The target is a bacterial Rieske (2Fe-2S) protein: MPEREKHWMRDFPAPSDEDSYVTRREFTKFLGLTSLAFFIGTLAAAGRKLWKSFAERQAPPLAVAAADELPVGGFKLFNYPAPDDHCILLRLDETKFVAFDQHCTHLACPVVFDAAKRQLACPCHKGFFDAEDGRVLAGPAKRPLTRLAVSIRDRRVWAELSAEERA

The starting binder is a nanobody, numbered sequentially along its chain: QVQLQESGGGLVQPGGSLRLSCAASGSSDDYNIMGWYRQTPGNQRELVATISDGGITRYADSLKGRFTISRENAENTVYLQMNSLKPEDTAIYYCKYVIFGENNLADEYWGQGTQVTVSS

The two are predicted to dock like this:
Amino acid sequence: MPEREKHWMRDFPAPSDEDSYVTRREFTKFLGLTSLAFFIGTLAAAGRKLWKSFAERQAPPLAVAAADELPVGGFKLFNYPAPDDHCILLRLDETKFVAFDQHCTHLACPVVFDAAKRQLACPCHKGFFDAEDGRVLAGPAKRPLTRLAVSIRDRRVWAELSAEERA
Amino acid sequence: QVQLQESGGGLVQPGGSLRLSCAASGSSDDYNIMGWYRQTPGNQRELVATISDGGITRYADSLKGRFTISRENAENTVYLQMNSLKPEDTAIYYCKYVIFGENNLADEYWGQGTQVTVSS
């Protein structure tokens, strides 16, 4: 009696009409599930970005310094609205306080105050900004430094997001 | 609407002393700075001394040690004690009052000035 040959076709992933149909259904379900996962992931990322932007718009004012703390030509570093948002407060003269995001608008290097020249210098690419309004004076930057609103209340210097950013 | 009333100027001999005073009316409890500036003919006003409502003083470097600024917060009055006066101290002395308001702008008020003359 010849032994029946074992169906070695079950050991190979050879498609049949029924196997090919089932394989296509499983592959289509896989594509559907992976596409849904990417869609949900994209919505979650977009949702986190929108929530962060909304929370930043609502950041309360921060008391940066006592009004008498800074001499004319002095500066103080601080973080606002978040711990990784580096900022600088300047006292330009007896009556004038200004604050900026410390990141150069070219490649985010921290700017340094030069009181004698009344400007902020980016050490990375020789960028210079006006200390009164943050406008570009020289170098590769294309836009001014981001400016914070400054006020004096309760003998303290407060910083907050500008009215334009809140609106 | 702050008004400033200056007094204490006049004629004095070299080496003499004067005490200027300036009273502010209509002031507020906001952070503020009072001070004295002076002007000679043909020159810009120059800092003499300032004092904050917290008592932090600032002097022109050339005048440190001869002039003393002080402040009576209850009367909202600033004083400038000028000692060892020299002919070069002859000028019009102006009181200045600065109030820091909520709008990020400091309001500056000036007195009409008081003449100080140092001559033999």

The site on the target comprises helical Ala67 and Asp68, strand residues Arg91, Phe97 and Val150 to Arg153, and loop residues Val72, Glu94, Thr95 and Arg155. The nanobody's CDR1 and CDR2 gather mainly around Asp68, Glu94 and Arg155, while its CDR3 lies against Thr95, Phe97, Val150 and Ile152. All structures and changes in binding described here come from computer prediction, not from laboratory measurement. Each mutant is built on, and compared with, the best design so far, called the incumbent.

The mutant combining D53P in CDR2 with G101N in CDR3 is expected to be a much weaker binder than the starting design. In the incumbent, Asp53 forms a salt bridge with the target's Arg155, despite lying near the like charge of Asp68, while Gly101 only grazes the target's Ile152. The mutant has no reliable modelled pose. Proline removes the charge and restricts the backbone, a plausible cause, though the replacements are not tested separately.

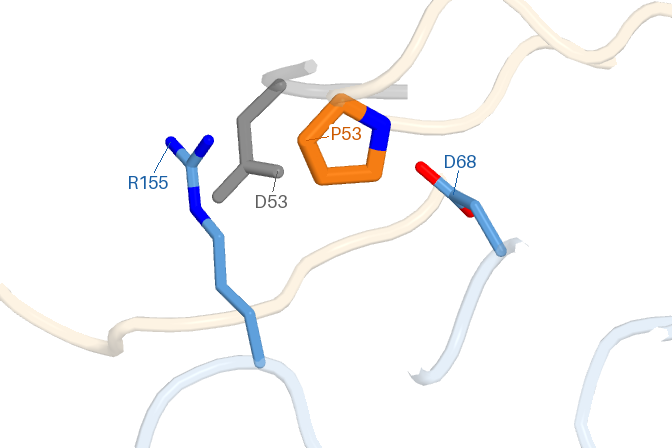
D53P beside the target's Asp68 and Arg155, with the old side chain gray, the new one orange and target residues blue. Here and below, any dashes link polar atoms that lie close in one sampled model; some don't hold up in repeat predictions, and the text doesn't count them.

Pairing G54H with A106G is also expected to weaken binding greatly. The binder's Gly54 sits at the fringe of the target's Asp68, and Ala106 rests on the target's Thr95. With no dependable pose, the cause is open: histidine may crowd the CDR2 turn, or glycine may loosen CDR3 by giving up a packing methyl group.

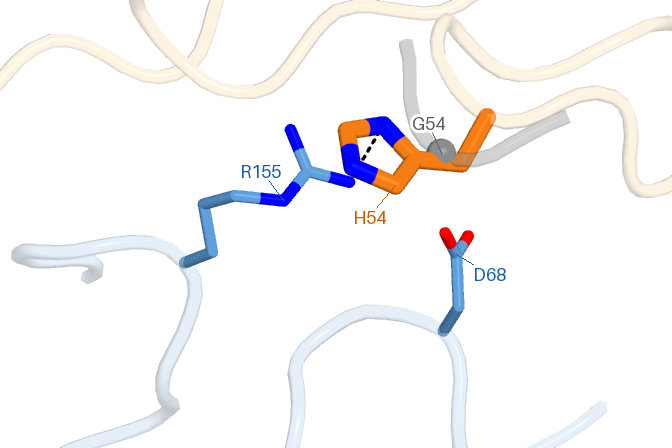
G54H with the target's Asp68 and Arg155.

A weaker binder is expected from T50H together with E102S. Thr50 in CDR2 only brushes the target's Glu94, as Glu102 in CDR3 does the target's Ser151. The mutant cannot be placed with confidence, and such faint contacts do not explain the loss.

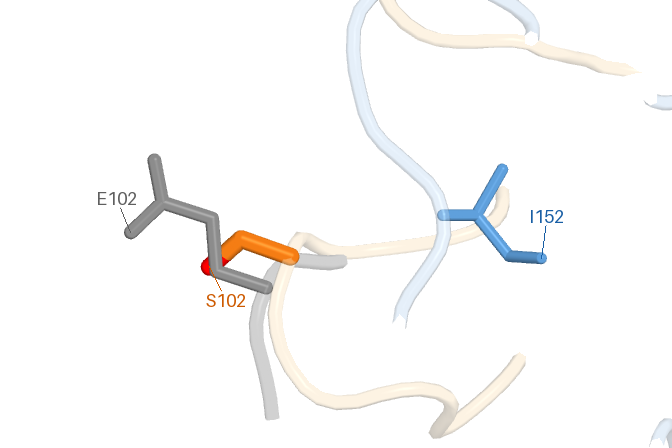
E102S near the target's Ile152.

I56A with G101N is expected to give a stronger binder, and this mutant becomes the incumbent. Ala56 in CDR2 packs against the target's Asp68 as isoleucine did, and Asn101 stays as marginal to the target's Ile152 as glycine was. Less hydrophobic bulk beside a carboxylate may help, but the contacts credit neither replacement. Since Asn101 is accommodated here, proline becomes the likelier culprit in the first mutant.

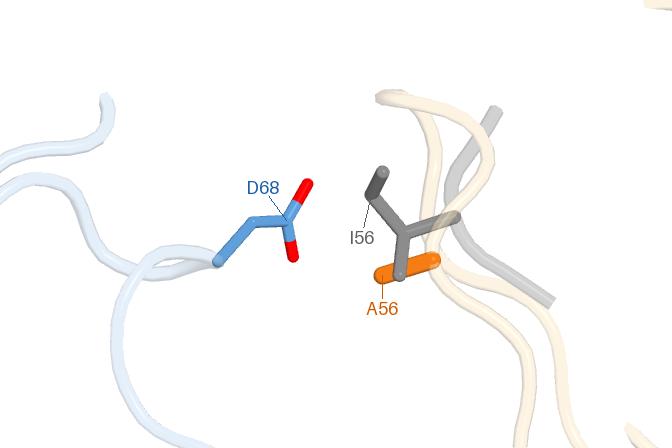
I56A against the target's Asp68.

The single replacement Y31I is expected to make a far weaker binder. Tyr31 in CDR1 packs against the target's Ala67, Asp68, Ile152 and Arg155, and hydrogen-bonds to Asp68. Isoleucine has neither the broad ring nor the hydroxyl, and no convincing pose remains. Tyrosine appears to be an anchor, supplying both surface and a polar partner.

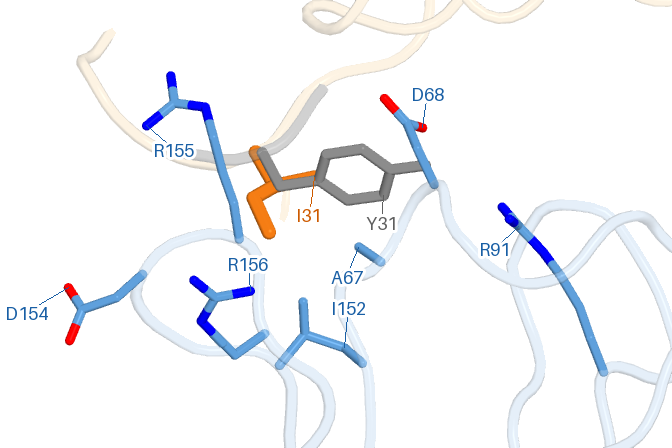
Y31I laid onto the incumbent's pose, among target residues including Ala67, Asp68, Ile152 and Arg155.

With S52A and G54D, both in CDR2, binding is again expected to be much weaker. Ser52 hydrogen-bonds to the target's Asp68, and Gly54 lies just within reach of it. Alanine deletes the hydroxyl, while aspartate brings negative charge toward an acidic residue. Either could be responsible, and the mutant's pose is too uncertain to decide.

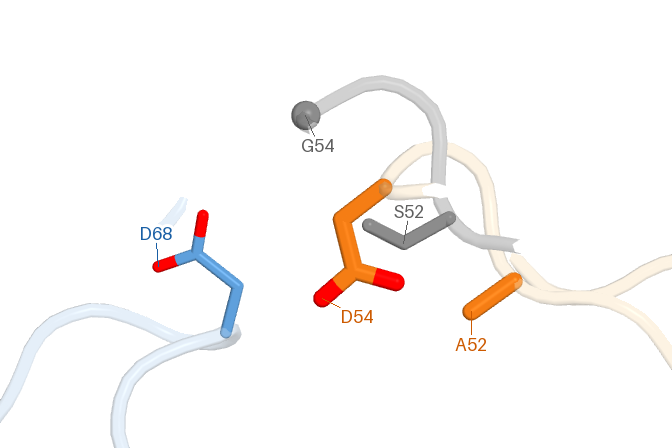
G54D and S52A around the target's Asp68.

F100W is expected to leave binding about the same, so the incumbent stays. Tryptophan at this CDR3 position covers the target's Thr95, Phe97 and Ile152, just as phenylalanine does. Elsewhere, the binder's Asp30 gains packing against the target's Arg153 and a hydrogen bond to the backbone of Asp154, but also approaches that residue's like charge. The patch seems to admit a larger ring without rewarding it.

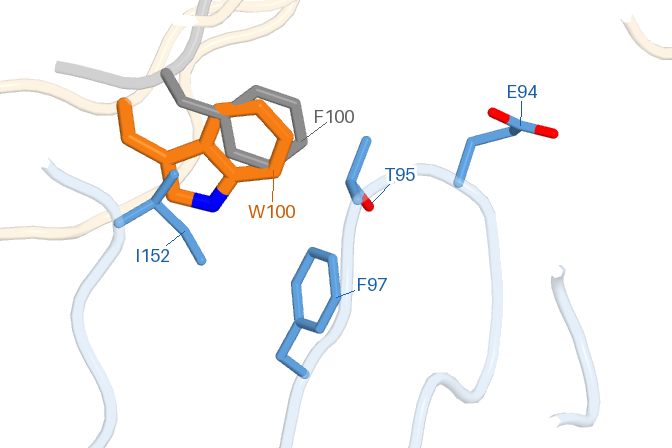
F100W with the target's Glu94, Thr95, Phe97 and Ile152.

The V98I mutant is expected to be a stronger binder and takes over as the incumbent. Both valine and isoleucine at this CDR3 position pack against the target's Thr95. Isoleucine keeps the β-branched shape and adds one carbon, which probably fills the space beside the threonine more snugly.

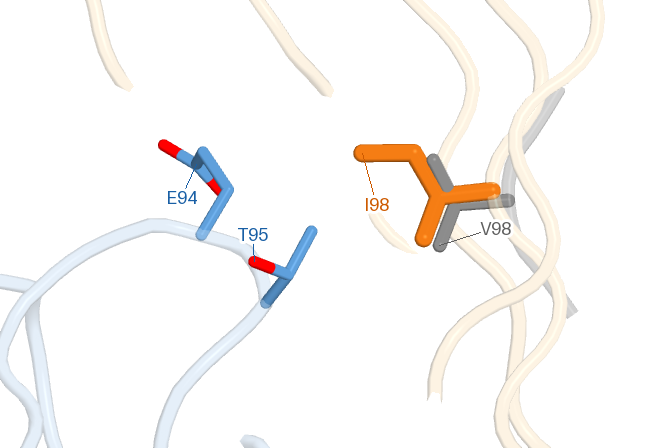
V98I next to the target's Glu94 and Thr95.

No appreciable change in binding is expected from G55D, which is not retained. Gly55 in CDR2 skims the target's Asp68, whereas the aspartate makes no consistent contact with the target. The new charge presumably faces solvent, where it costs little.

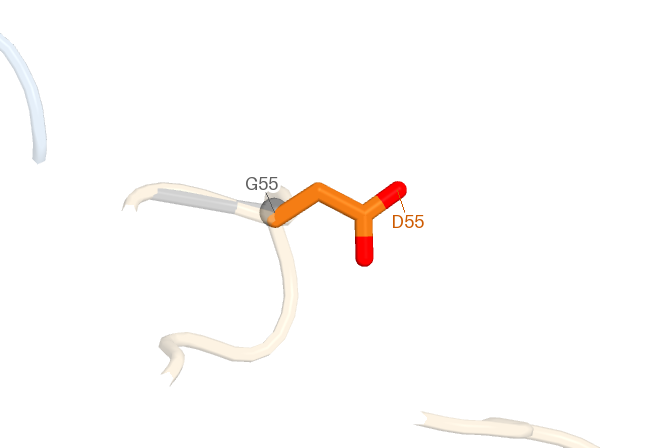
G55D, with no target residue close enough to be drawn.

N104G is likewise expected to bind about as well as the incumbent, and is set aside. Asn104 in CDR3 lies against the target's Val150 and Ser151; glycine makes only glancing contact with Ser151 and Ile152. Meanwhile the binder's Ile33 picks up packing against the target's Glu94. Either the asparagine contributes little in this design or the shift offsets its loss.

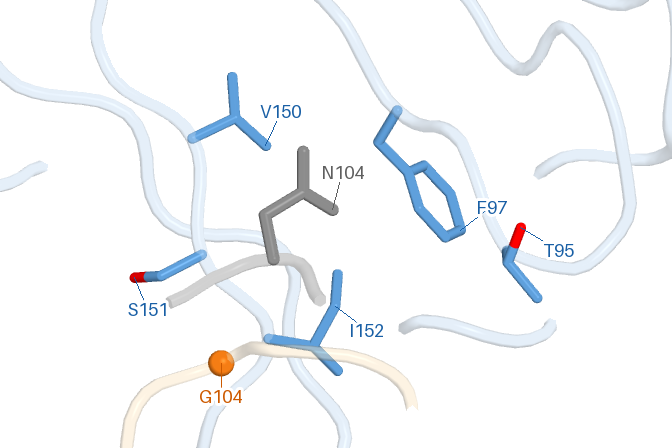
N104G near the target's Thr95, Phe97 and Val150 to Ile152.

Together, D30L and F100I are expected to yield a stronger binder, the new incumbent. In CDR1, Asp30 hardly reaches the target's Arg155, but Leu30 hydrogen-bonds to it through the backbone. Ile100 keeps the packing on the target's Thr95 and Ile152 while giving up Phe97. The binder's Glu102 now forms a backbone-to-backbone hydrogen bond with the target's Ile152, and Ile33 packs against the target's Glu94. A more compact residue 100 may let CDR3 settle against the strand, but the gain belongs to the pair.

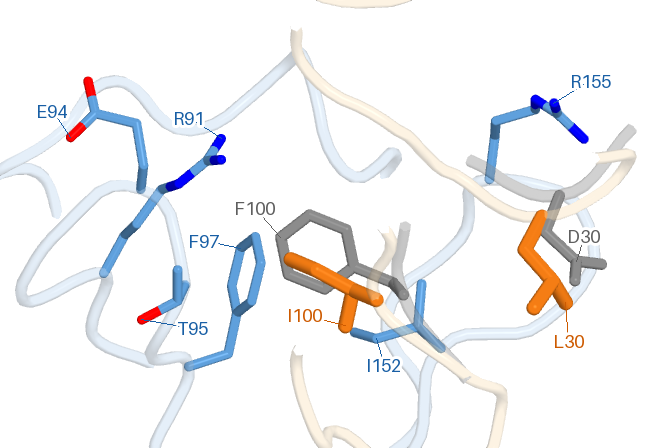
F100I and D30L with target residues including Thr95, Phe97, Ile152 and Arg155.

Combining Y31H with N104G is expected to produce a much weaker binder. By now Tyr31 hydrogen-bonds to the target's Asp68 and Arg91 and packs on Ala67 and Asp68, while Asn104 bonds to the backbone of the target's Phe97 and touches Val150. The mutant finds no trustworthy pose. Histidine is aromatic and polar but shorter than tyrosine, and the earlier result with isoleucine makes it the main suspect. However, N104G was neutral before Asn104 had this hydrogen bond, so it may share the blame.

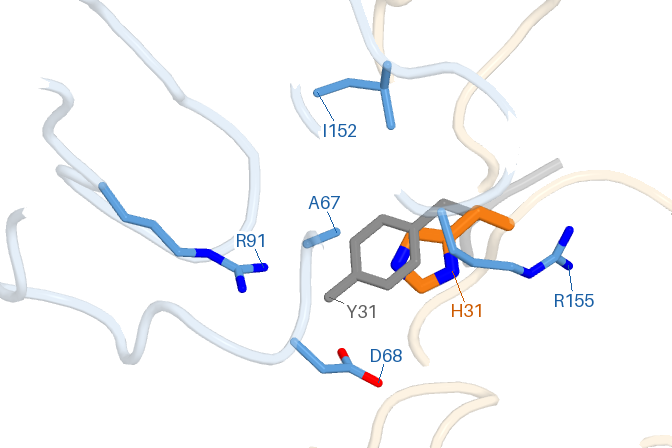
Y31H laid onto the incumbent's pose, near the target's Ala67, Asp68, Arg91, Ile152 and Arg155.

The mutant carrying E102S and N104T is expected to be a weaker binder. Glu102 pairs its backbone with the target's Ile152 and leans on Arg153; serine keeps only faint contact with that strand. Thr104 packs against the target's Val150 and Ser151 but lacks asparagine's bond to the Phe97 backbone. New packing between the binder's Asp53 and the target's Arg155 apparently does not make up for the looser CDR3.

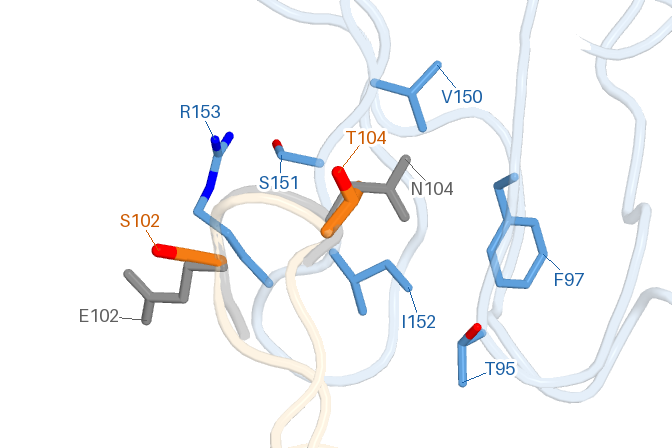
N104T and E102S along the target's Phe97 and Val150 to Arg153.

A far weaker binder is expected when D29G accompanies G55S. Gly29 in CDR1 preserves aspartate's backbone hydrogen bond to the target's Arg155, and Ser55, like glycine, scarcely meets the target's Asp68. The contacts therefore offer no explanation. Added flexibility in CDR1, or loss of a negative charge near the arginine, is conceivable.

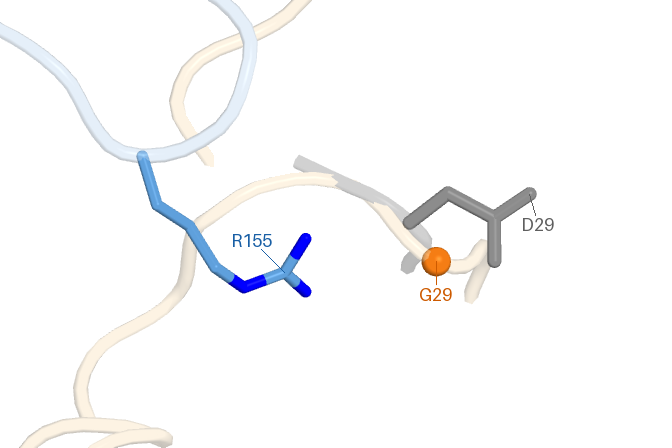
D29G beside the target's Arg155.

A56N is expected to weaken binding. Asparagine retains alanine's packing against the target's Asp68 and even adds a hydrogen bond to its backbone. An extra bond need not be a net gain: the amide may cost more in lost hydration or crowding than it returns.

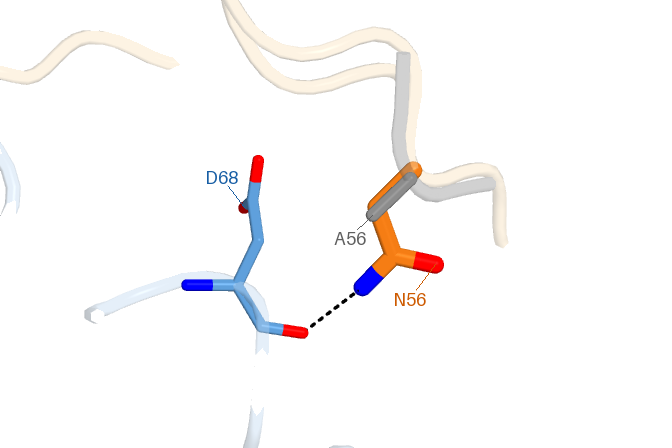
A56N against the target's Asp68.

The I100N mutant is expected to be a much weaker binder. Asparagine still touches the target's Ile152 but loses Thr95. The binder's Glu102 also loses its backbone bond to the target's Ile152 and its packing on Arg153, and Ala106 leaves Thr95, although Tyr31 and Ile33 come to rest there. Because the two side chains are similar in size, the result suggests that hydrophobic character at position 100 seats the whole loop.

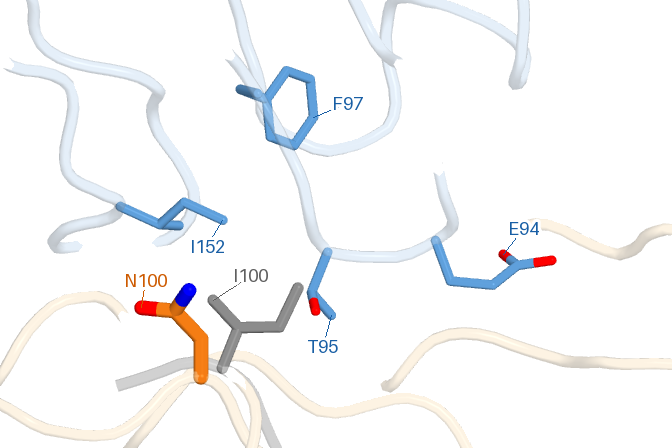
I100N with the target's Glu94, Thr95, Phe97 and Ile152.

With N101R, binding is expected to be essentially unchanged, and the incumbent stands. Arginine, like asparagine, only grazes the target's Ile152. Tolerance of such different side chains suggests that this CDR3 position points away from the interface.

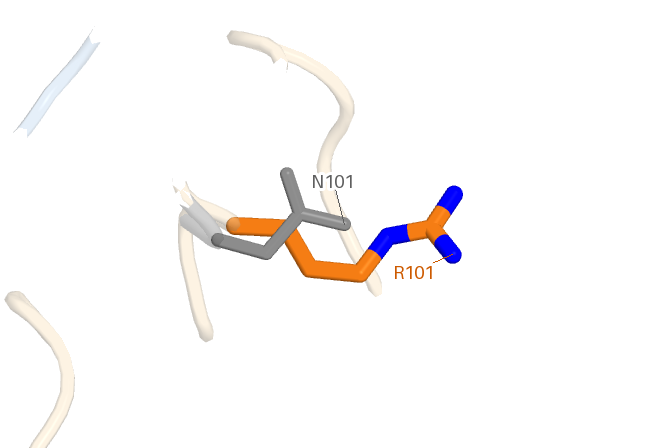
N101R, with no target residue near enough to be drawn.

The best design carries D30L, I56A, V98I, F100I and G101N. It is expected to be a much stronger binder than the starting nanobody, although its predicted interface is only moderately confident.

Its sequence is: QVQLQESGGGLVQPGGSLRLSCAASGSSDLYNIMGWYRQTPGNQRELVATISDGGATRYADSLKGRFTISRENAENTVYLQMNSLKPEDTAIYYCKYIIINENNLADEYWGQGTQVTVSS

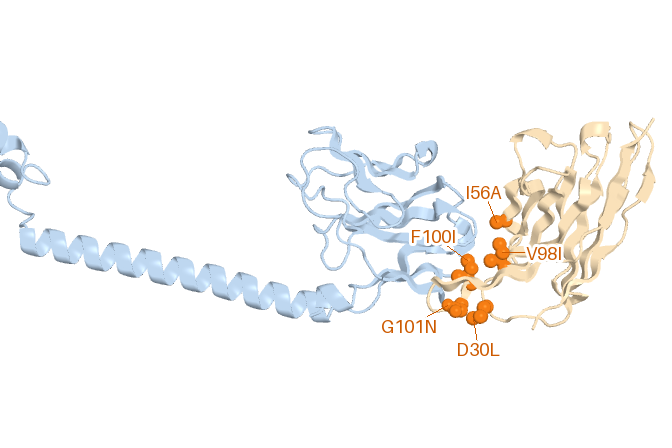
The whole final complex, with the target pale blue, the binder pale orange and side chains that differ from the start as orange spheres.

The predictions favor a binder that meets this target's charged residues with polar partners. Tyr31 is the clearest requirement, offering a ring to the target's Ala67 and Asp68 and hydrogen bonds to Asp68 and Arg91. Around it, the best design keeps Ser52 bonded to the target's Asp68, Asp53 and the backbone of residues 29 and 30 engaged with Arg155, and Thr50 and Arg58 facing Glu94, though none of these is tested alone. At binder position 56, small alanine is preferred to asparagine.

In CDR3 the predictions favor hydrophobic packing on the target's Thr95 and Ile152, with isoleucine at position 98 and a nonpolar residue at 100, where the best design also has isoleucine. Glu102 and Asn104 are worth keeping for their bonds to the target's backbone, while positions 55 and 101 appear more permissive. The predictions argue against replacing Tyr31 or putting a small polar residue at 100 and, on the less certain evidence of paired replacements, against glycine at 29, proline at 53, and bulk or negative charge at 54.